# Designing a minibinder against a bacterial helix-turn-helix transcriptional regulator

Target, a bacterial helix-turn-helix transcriptional regulator: MLTPSYFAALADPTRFQIVTMLARRGRLAVAEIGREFSISAPAISQHLKVLKEAQVVLVEVQAQQRIYTINPEGIRDVEQWVNEVKQFWEQRLDALDLLLQEEVTQSNTNSSNNSTSIPRKRGKNHVK

Starting binder: SREEVRRFVYELGREEGLSPEDIREVADEALERYDAMPDDSPIDPALFAAFNLVMDLADRRQSR

Modelled complex:
Amino acid sequence: MLTPSYFAALADPTRFQIVTMLARRGRLAVAEIGREFSISAPAISQHLKVLKEAQVVLVEVQAQQRIYTINPEGIRDVEQWVNEVKQFWEQRLDALDLLLQEEVTQSNTNSSNNSTSIPRKRGKNHVK
Amino acid sequence: SREEVRRFVYELGREEGLSPEDIREVADEALERYDAMPDDSPIDPALFAAFNLVMDLADRRQSR
């Protein structure tokens, strides 16, 4: 389930890079992640706890090591949320277009109705 | 240093809600592993091993 804490966990540059590295490489142990960053082992460990608690990553114990992977459910939830936001945005732009078309039509009618054109049904009054 | 490993285990164990007895046992194991390392070894492998030990125990304590 997507929550704001999911995004808060990704807002840190180091945690963002850890997740990106997991996306490219798949499965990594704590030590492998630690070798890629020039920060202390406690700091890396704390970042991984934050990512796990926010359900950004999954942890599996294998051969007495903790192996980290991206949580595919979290990625799916982000994709869905982005698509919902895009749909709402598109619906608002469509509504604005209708309002602007009504203003243009009304303005054109006021400008031209006095003498030169007869209002007629152009195919755009109720298009799509 | 040994104290750095021990402090890490205690702080992490407390954050995870482990009992004082569990923290002491994990710290002893982590320090045993640290003591077995060559004298010039960097501390990071010992801290990662300690992290794994604490988190594995914490997961077992949450599993019922």

All structures and binding effects described here were predicted by computation, and none was measured in a laboratory.

## The binder's first and third helices

The first variant, D44L/L47Y/F48L, decreased predicted affinity relative to the starting design, which served as the baseline. All three mutations sat in binder helix 3, where they replaced an acid with a hydrophobic residue and rearranged the aromatic and aliphatic side chains beside it. Neither the baseline nor the variant had a reliable position on the target, so there were no trustworthy contacts to explain the drop.

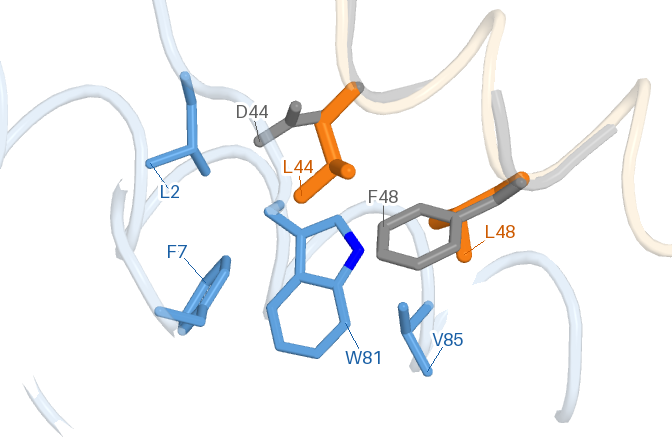
F48L and D44L near target Leu2, Phe7, Trp81 and Val85, with the old binder overlaid on the new pose; old side chains are gray, new ones orange and target residues blue. These views use one predicted model apiece and draw its polar contacts as dashes; a bond that most other predictions lack is treated as absent in the text.

With L12Y, predicted affinity also decreased. This put a larger, aromatic side chain with a polar tip in binder helix 1. The binding mode remained uncertain, and the baseline kept Leu12.

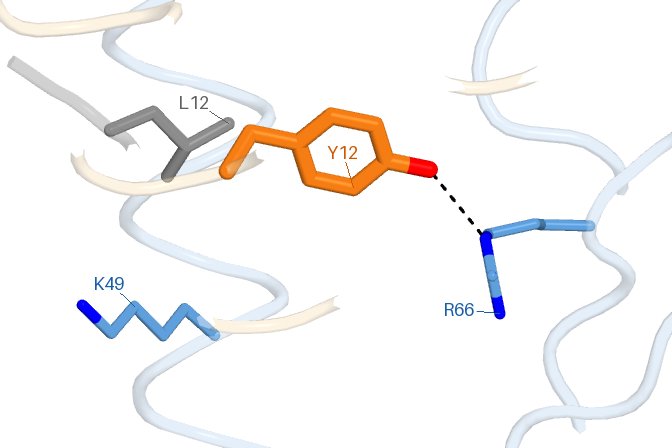
L12Y, shown with target Lys49 and Arg66.

L12S/E16I/F48E lowered predicted affinity as well. Two hydrophobic binder residues became polar or charged, while an acid in helix 1 became hydrophobic. With no dependable model of the complex, the loss could not be assigned to any one of them.

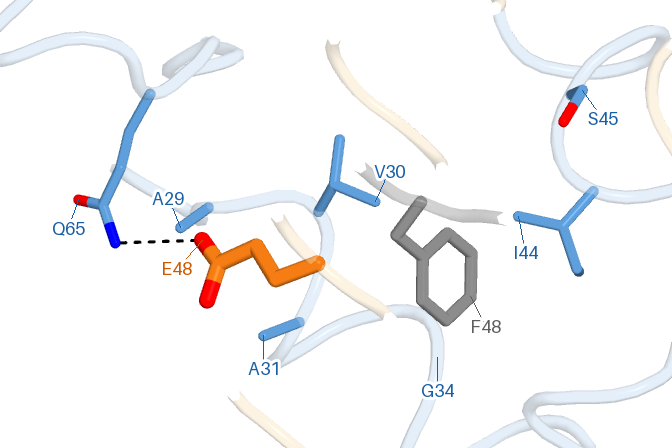
F48E, shown with target Ala29, Val30, Ala31, Gly34, Ile44, Ser45 and Gln65.

Next came L47N, for which predicted affinity fell. Asparagine is close to leucine in size, but it is polar and less favorable in a helix. Either property could have mattered in helix 3, although the placement on the target was too uncertain to tell.

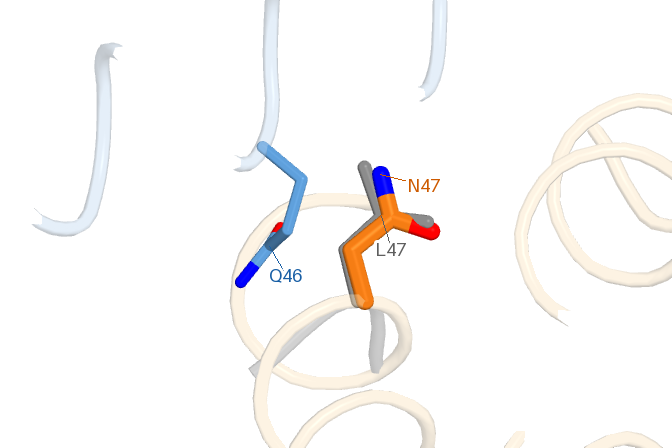
L47N near target Gln46, with the old binder overlaid on the new pose.

V9A/D56N/R64Q brought a decrease in predicted affinity. It trimmed a side chain in helix 1, neutralized an acid in helix 3 and removed the positive side chain at the binder's C-terminus. No convincing docking mode emerged, and the result spoke only for the three mutations together.

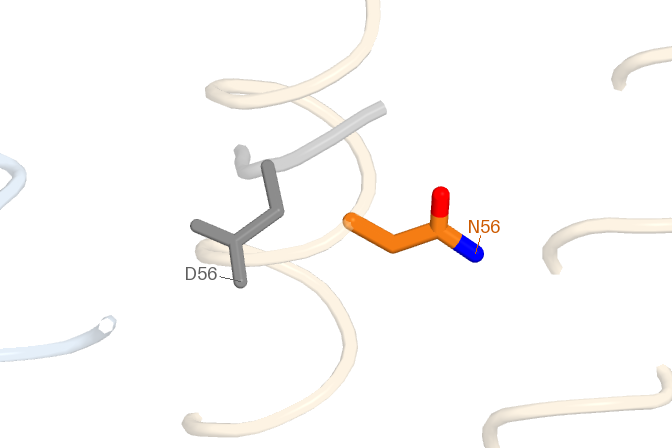
D56N with the old binder overlaid on the new pose and no target residue close enough to draw.

L12F decreased predicted affinity too. Phenylalanine offered the ring of tyrosine without its hydroxyl, so the hydroxyl was unlikely to have been the whole problem with L12Y. Neither aromatic residue gave the binder a well-defined site.

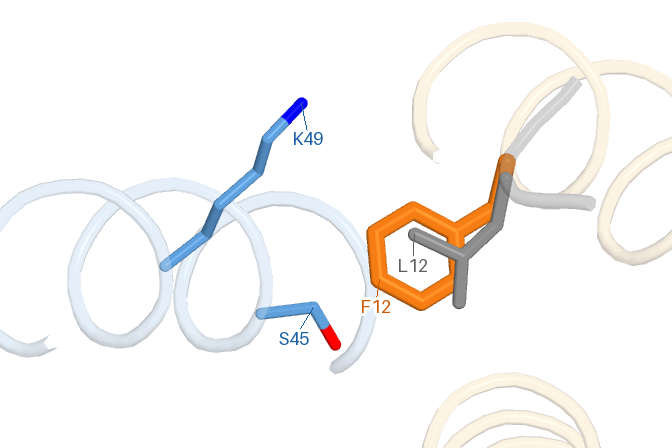
L12F, shown with target Ser45 and Lys49.

## Around binder position 56

Predicted affinity went down with E15D/F48L/D56Y. This variant shortened an acid in helix 1, removed the ring at position 48 and added one at position 56. The complex was still unresolved, leaving no contacts to interpret.

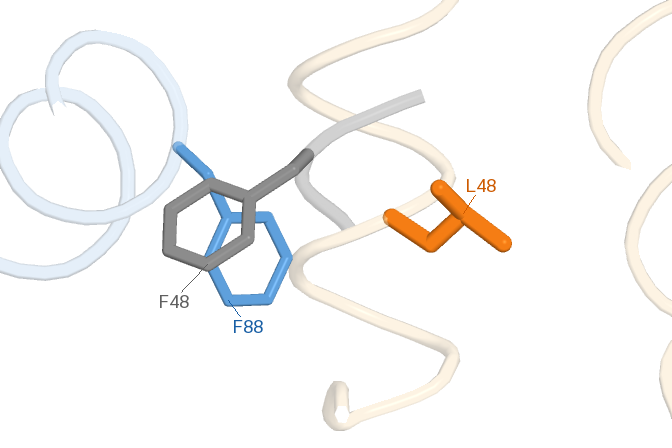
F48L near target Phe88, with the old binder overlaid on the new pose.

D56T on its own decreased predicted affinity. Threonine removed the negative charge and supplied a short, branched side chain with a hydroxyl, but the binder still had no settled position. The starting design remained the baseline.

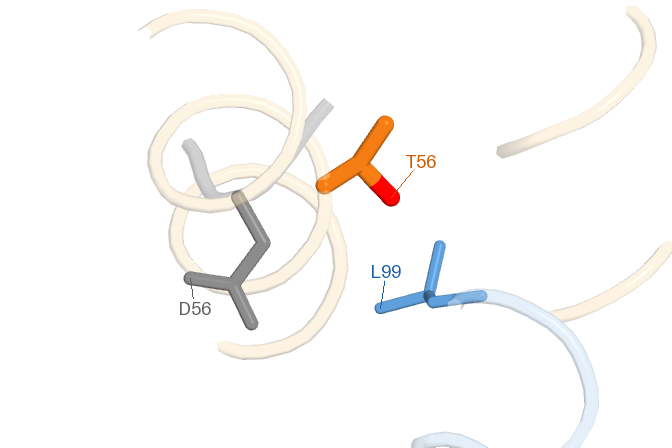
D56T near target Leu99, with the old binder overlaid on the new pose.

D56N on its own produced a large increase in predicted affinity and became the new baseline. Where the Asp56 design had lacked a reliable pose, this one docked in a defined way. Binder Asn56 lay against Val61 and Arg66 in the target's strands, and it hydrogen-bonded to Arg66 and to the backbone of Gln64 in the loop between them.

Charge removal alone was an unlikely explanation, since threonine had not helped. Asparagine keeps the shape of aspartate but replaces one oxygen with an NH2 group, so it can donate hydrogen bonds as well as accept them. That plausibly suited a site offering both backbone carbonyls and an arginine. The same mutation had been part of V9A/D56N/R64Q, which suggested that one or both of its companions had masked the benefit.

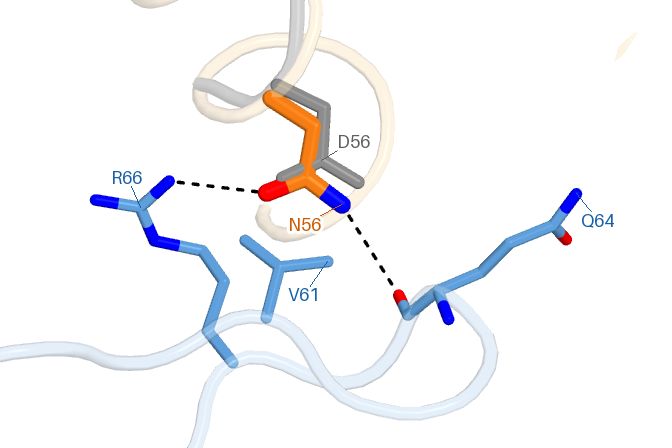
D56N, shown with target Val61, Gln64 and Arg66.

## The aromatic side chains

On the new baseline, F51Y decreased predicted affinity. Phe51, in binder helix 3, had rested against target Val30, Ser45, Lys49 and Arg66. Tyr51 gained a hydrogen bond to target Tyr68 but gave up the contact with Lys49. Binder Leu12 and Met55 also stopped packing against Lys49, and binder Leu47 lost target Pro42.

A likely reading was that making room for the hydroxyl shifted the neighboring side chains, and the new hydrogen bond did not pay for the lost packing. Phe51 stayed.

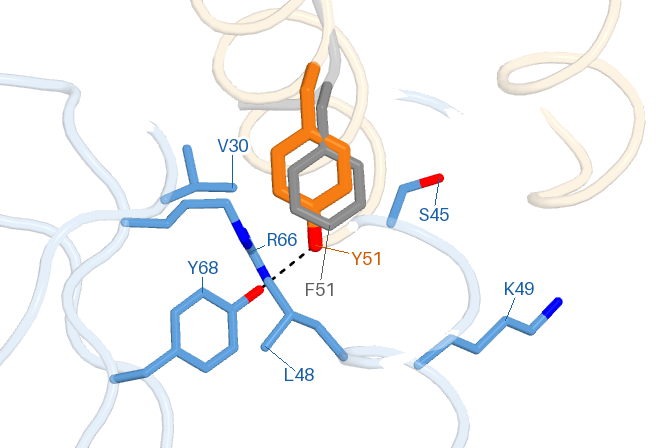
F51Y, shown with target Val30, Ser45, Leu48, Lys49, Arg66 and Tyr68.

The same substitution in helix 1, F8Y, increased predicted affinity and was carried forward. Both Phe8 and Tyr8 lay against target Pro42, a natural partner because aromatic faces stack well on the proline ring. The contacts did not explain the gain: the hydroxyl found no steady partner, binder Leu12 lost its contact with target Lys49, and binder Asn52 lost a hydrogen bond to the backbone of target Arg66.

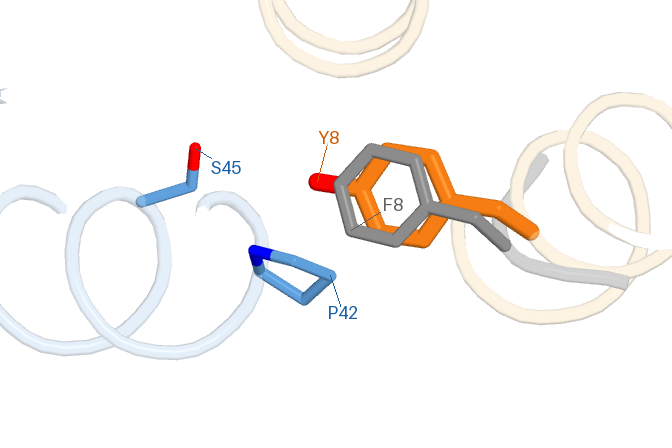
F8Y, shown with target Pro42 and Ser45.

F48T caused a large decrease in predicted affinity. Binder Phe48 had covered a patch on the target's helices formed by Val30, Ala31, Gly34, Ala41 and Ile44. Thr48 reached only Val30, and neighboring binder Leu47 lost its contact with Ala41. A new hydrogen bond from the backbone of binder Met55 to target Arg66 did not make up for this.

Glycine and alanine leave room on a helix surface for a broad side chain from a partner. Threonine was probably too small to fill that nonpolar space.

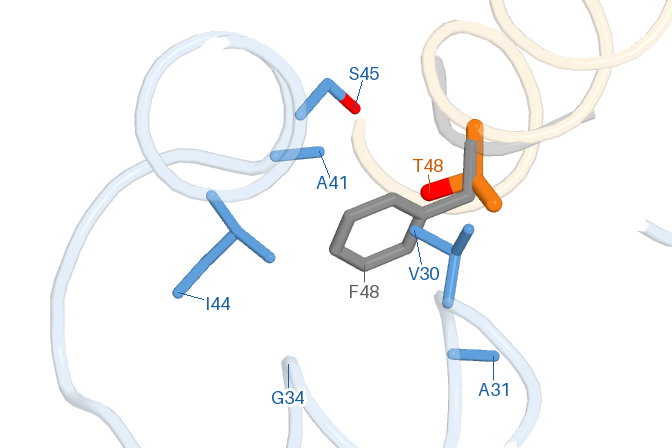
F48T, shown with target Val30, Ala31, Gly34, Ala41, Ile44 and Ser45.

With R7A/F48Y/A49N, predicted affinity increased, and all three mutations entered the baseline. Tyr48 kept the ring against target Val30, Ala31, Ala41 and Ile44, though no longer against Gly34. Binder positions 7 and 49, in helices 1 and 3, had no persistent contact with the target before or after.

The hydrogen bond between the binder's Met55 backbone and target Arg66 appeared here too, but its presence in F48T showed that it did not guarantee a gain. Since none of the three mutations was tried alone, none could take the credit. The result did show that the patch could accommodate tyrosine.

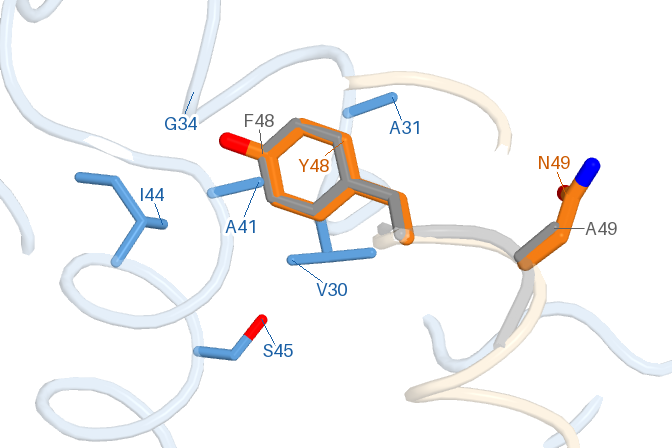
F48Y and A49N, shown with target Val30, Ala31, Gly34, Ala41, Ile44 and Ser45.

## Charges and polar contacts along the binder

P45E left predicted affinity essentially unchanged. Pro45, near the start of binder helix 3, had made no lasting contact with the target, whereas Glu45 formed a salt bridge with target Arg35. Exposed salt bridges often contribute little because water already solvates both charges well, which may have been the case here. The baseline kept its proline.

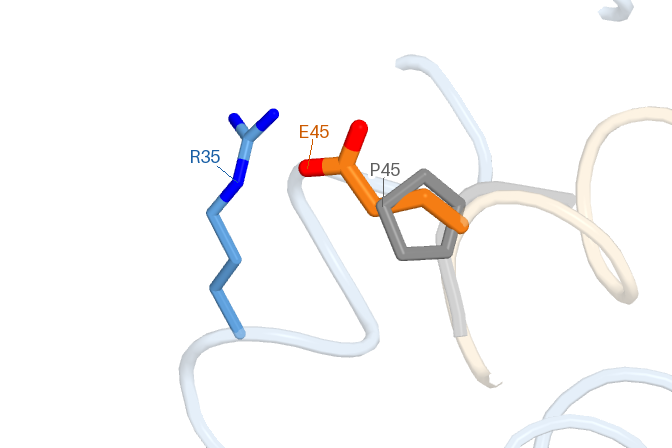
P45E, shown with target Arg35.

For Y8A/E16M/N56A, predicted affinity decreased sharply. In the baseline, binder Tyr8 had packed against target Pro42, binder Glu16 had formed a salt bridge with target Lys49, and binder Asn56 had hydrogen-bonded to target Gln64 and Arg66. The variant removed the groups responsible, and the binder no longer docked reliably.

The earlier effect of D56N made the loss of Asn56 a reasonable suspect, but this variant could not separate it from the two changes in helix 1.

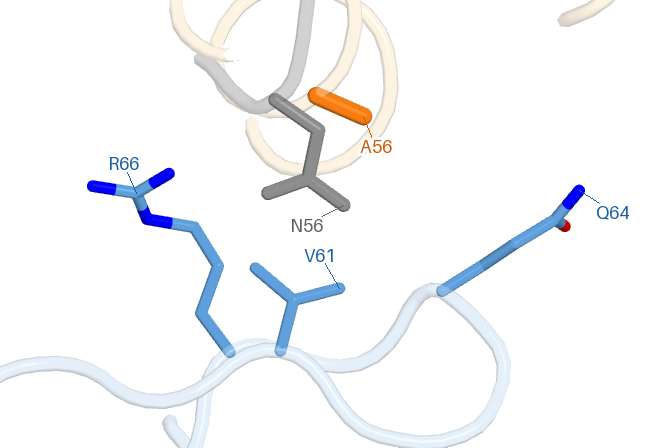
N56A near target Val61, Gln64 and Arg66, with the variant overlaid on the earlier design's pose.

Q62R made no appreciable difference to predicted affinity and was not kept. At this position near the end of binder helix 3, neither glutamine nor arginine engaged the target consistently, so the added charge had no evident partner. Binder Asn56 lost its packing against target Arg66 but retained its hydrogen bonds.

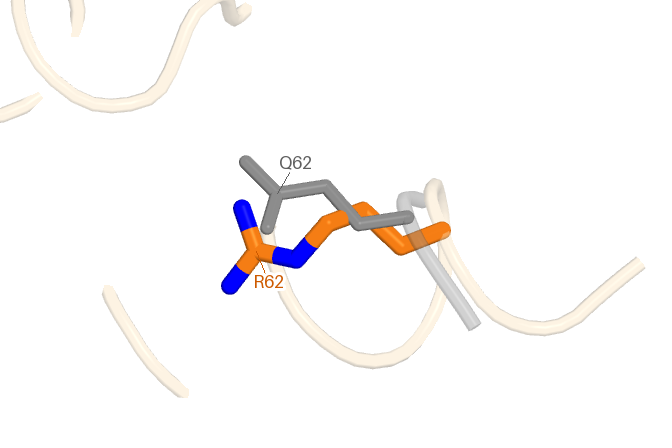
Q62R, with no target residue close enough to draw.

## The interface the predictions favor

The best design carried R7A/F8Y/F48Y/A49N/D56N. Its predicted affinity was far higher than that of the starting design, and its interface was modelled with confidence.

Final binder: SREEVRAYVYELGREEGLSPEDIREVADEALERYDAMPDDSPIDPALYNAFNLVMNLADRRQSR

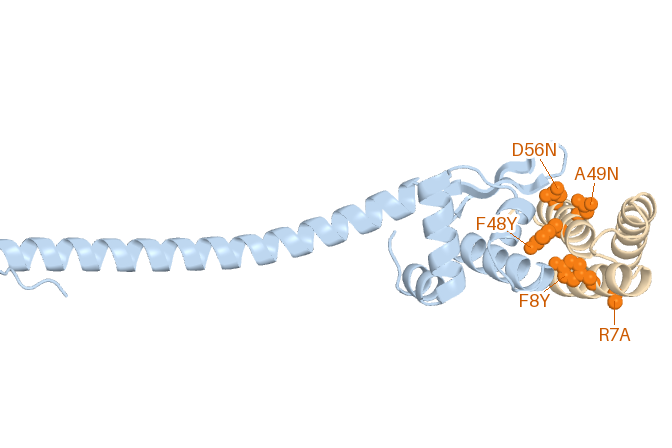
The whole final complex, with the target in pale blue, the binder in pale orange and the side chains that differ from the start as orange spheres.

Binder helix 3 carried most of the interface. At one end, the predictions favored a broad aromatic side chain at position 48, phenylalanine or tyrosine, over target Val30, Ala31, Ala41 and Ile44. Beside it, binder Asp44 and Leu47 lay against target Ala41, with Leu47 also reaching Pro42. In the middle, position 51 favored phenylalanine against target Val30, Ser45 and Lys49.

At the other end, the clearest preference was for asparagine at position 56, able to hydrogen-bond to target Arg66 and the Gln64 backbone. Binder Asn52, Met55 and Asp59 surrounded the same arginine with packing, hydrogen bonds and a salt bridge, while Arg33 from helix 2 hydrogen-bonded to target Gln64. Helix 1 supplied a ring at position 8, preferably tyrosine, against target Pro42, and the acids Glu15 and Glu16 paired with target Lys49. Several of these supporting residues were never changed alone, so their roles rested mainly on the modelled contacts.

The predictions argued against a small polar residue at position 48, a hydroxyl on the ring at 51, aspartate or threonine at 56, and stripping positions 8, 16 and 56 of their contacts together. New charges at 45 and 62 offered no clear benefit. Overall, they favored keeping the target's nonpolar patch covered and matching the polar groups around its Arg66, without trading packing for an extra hydrogen bond.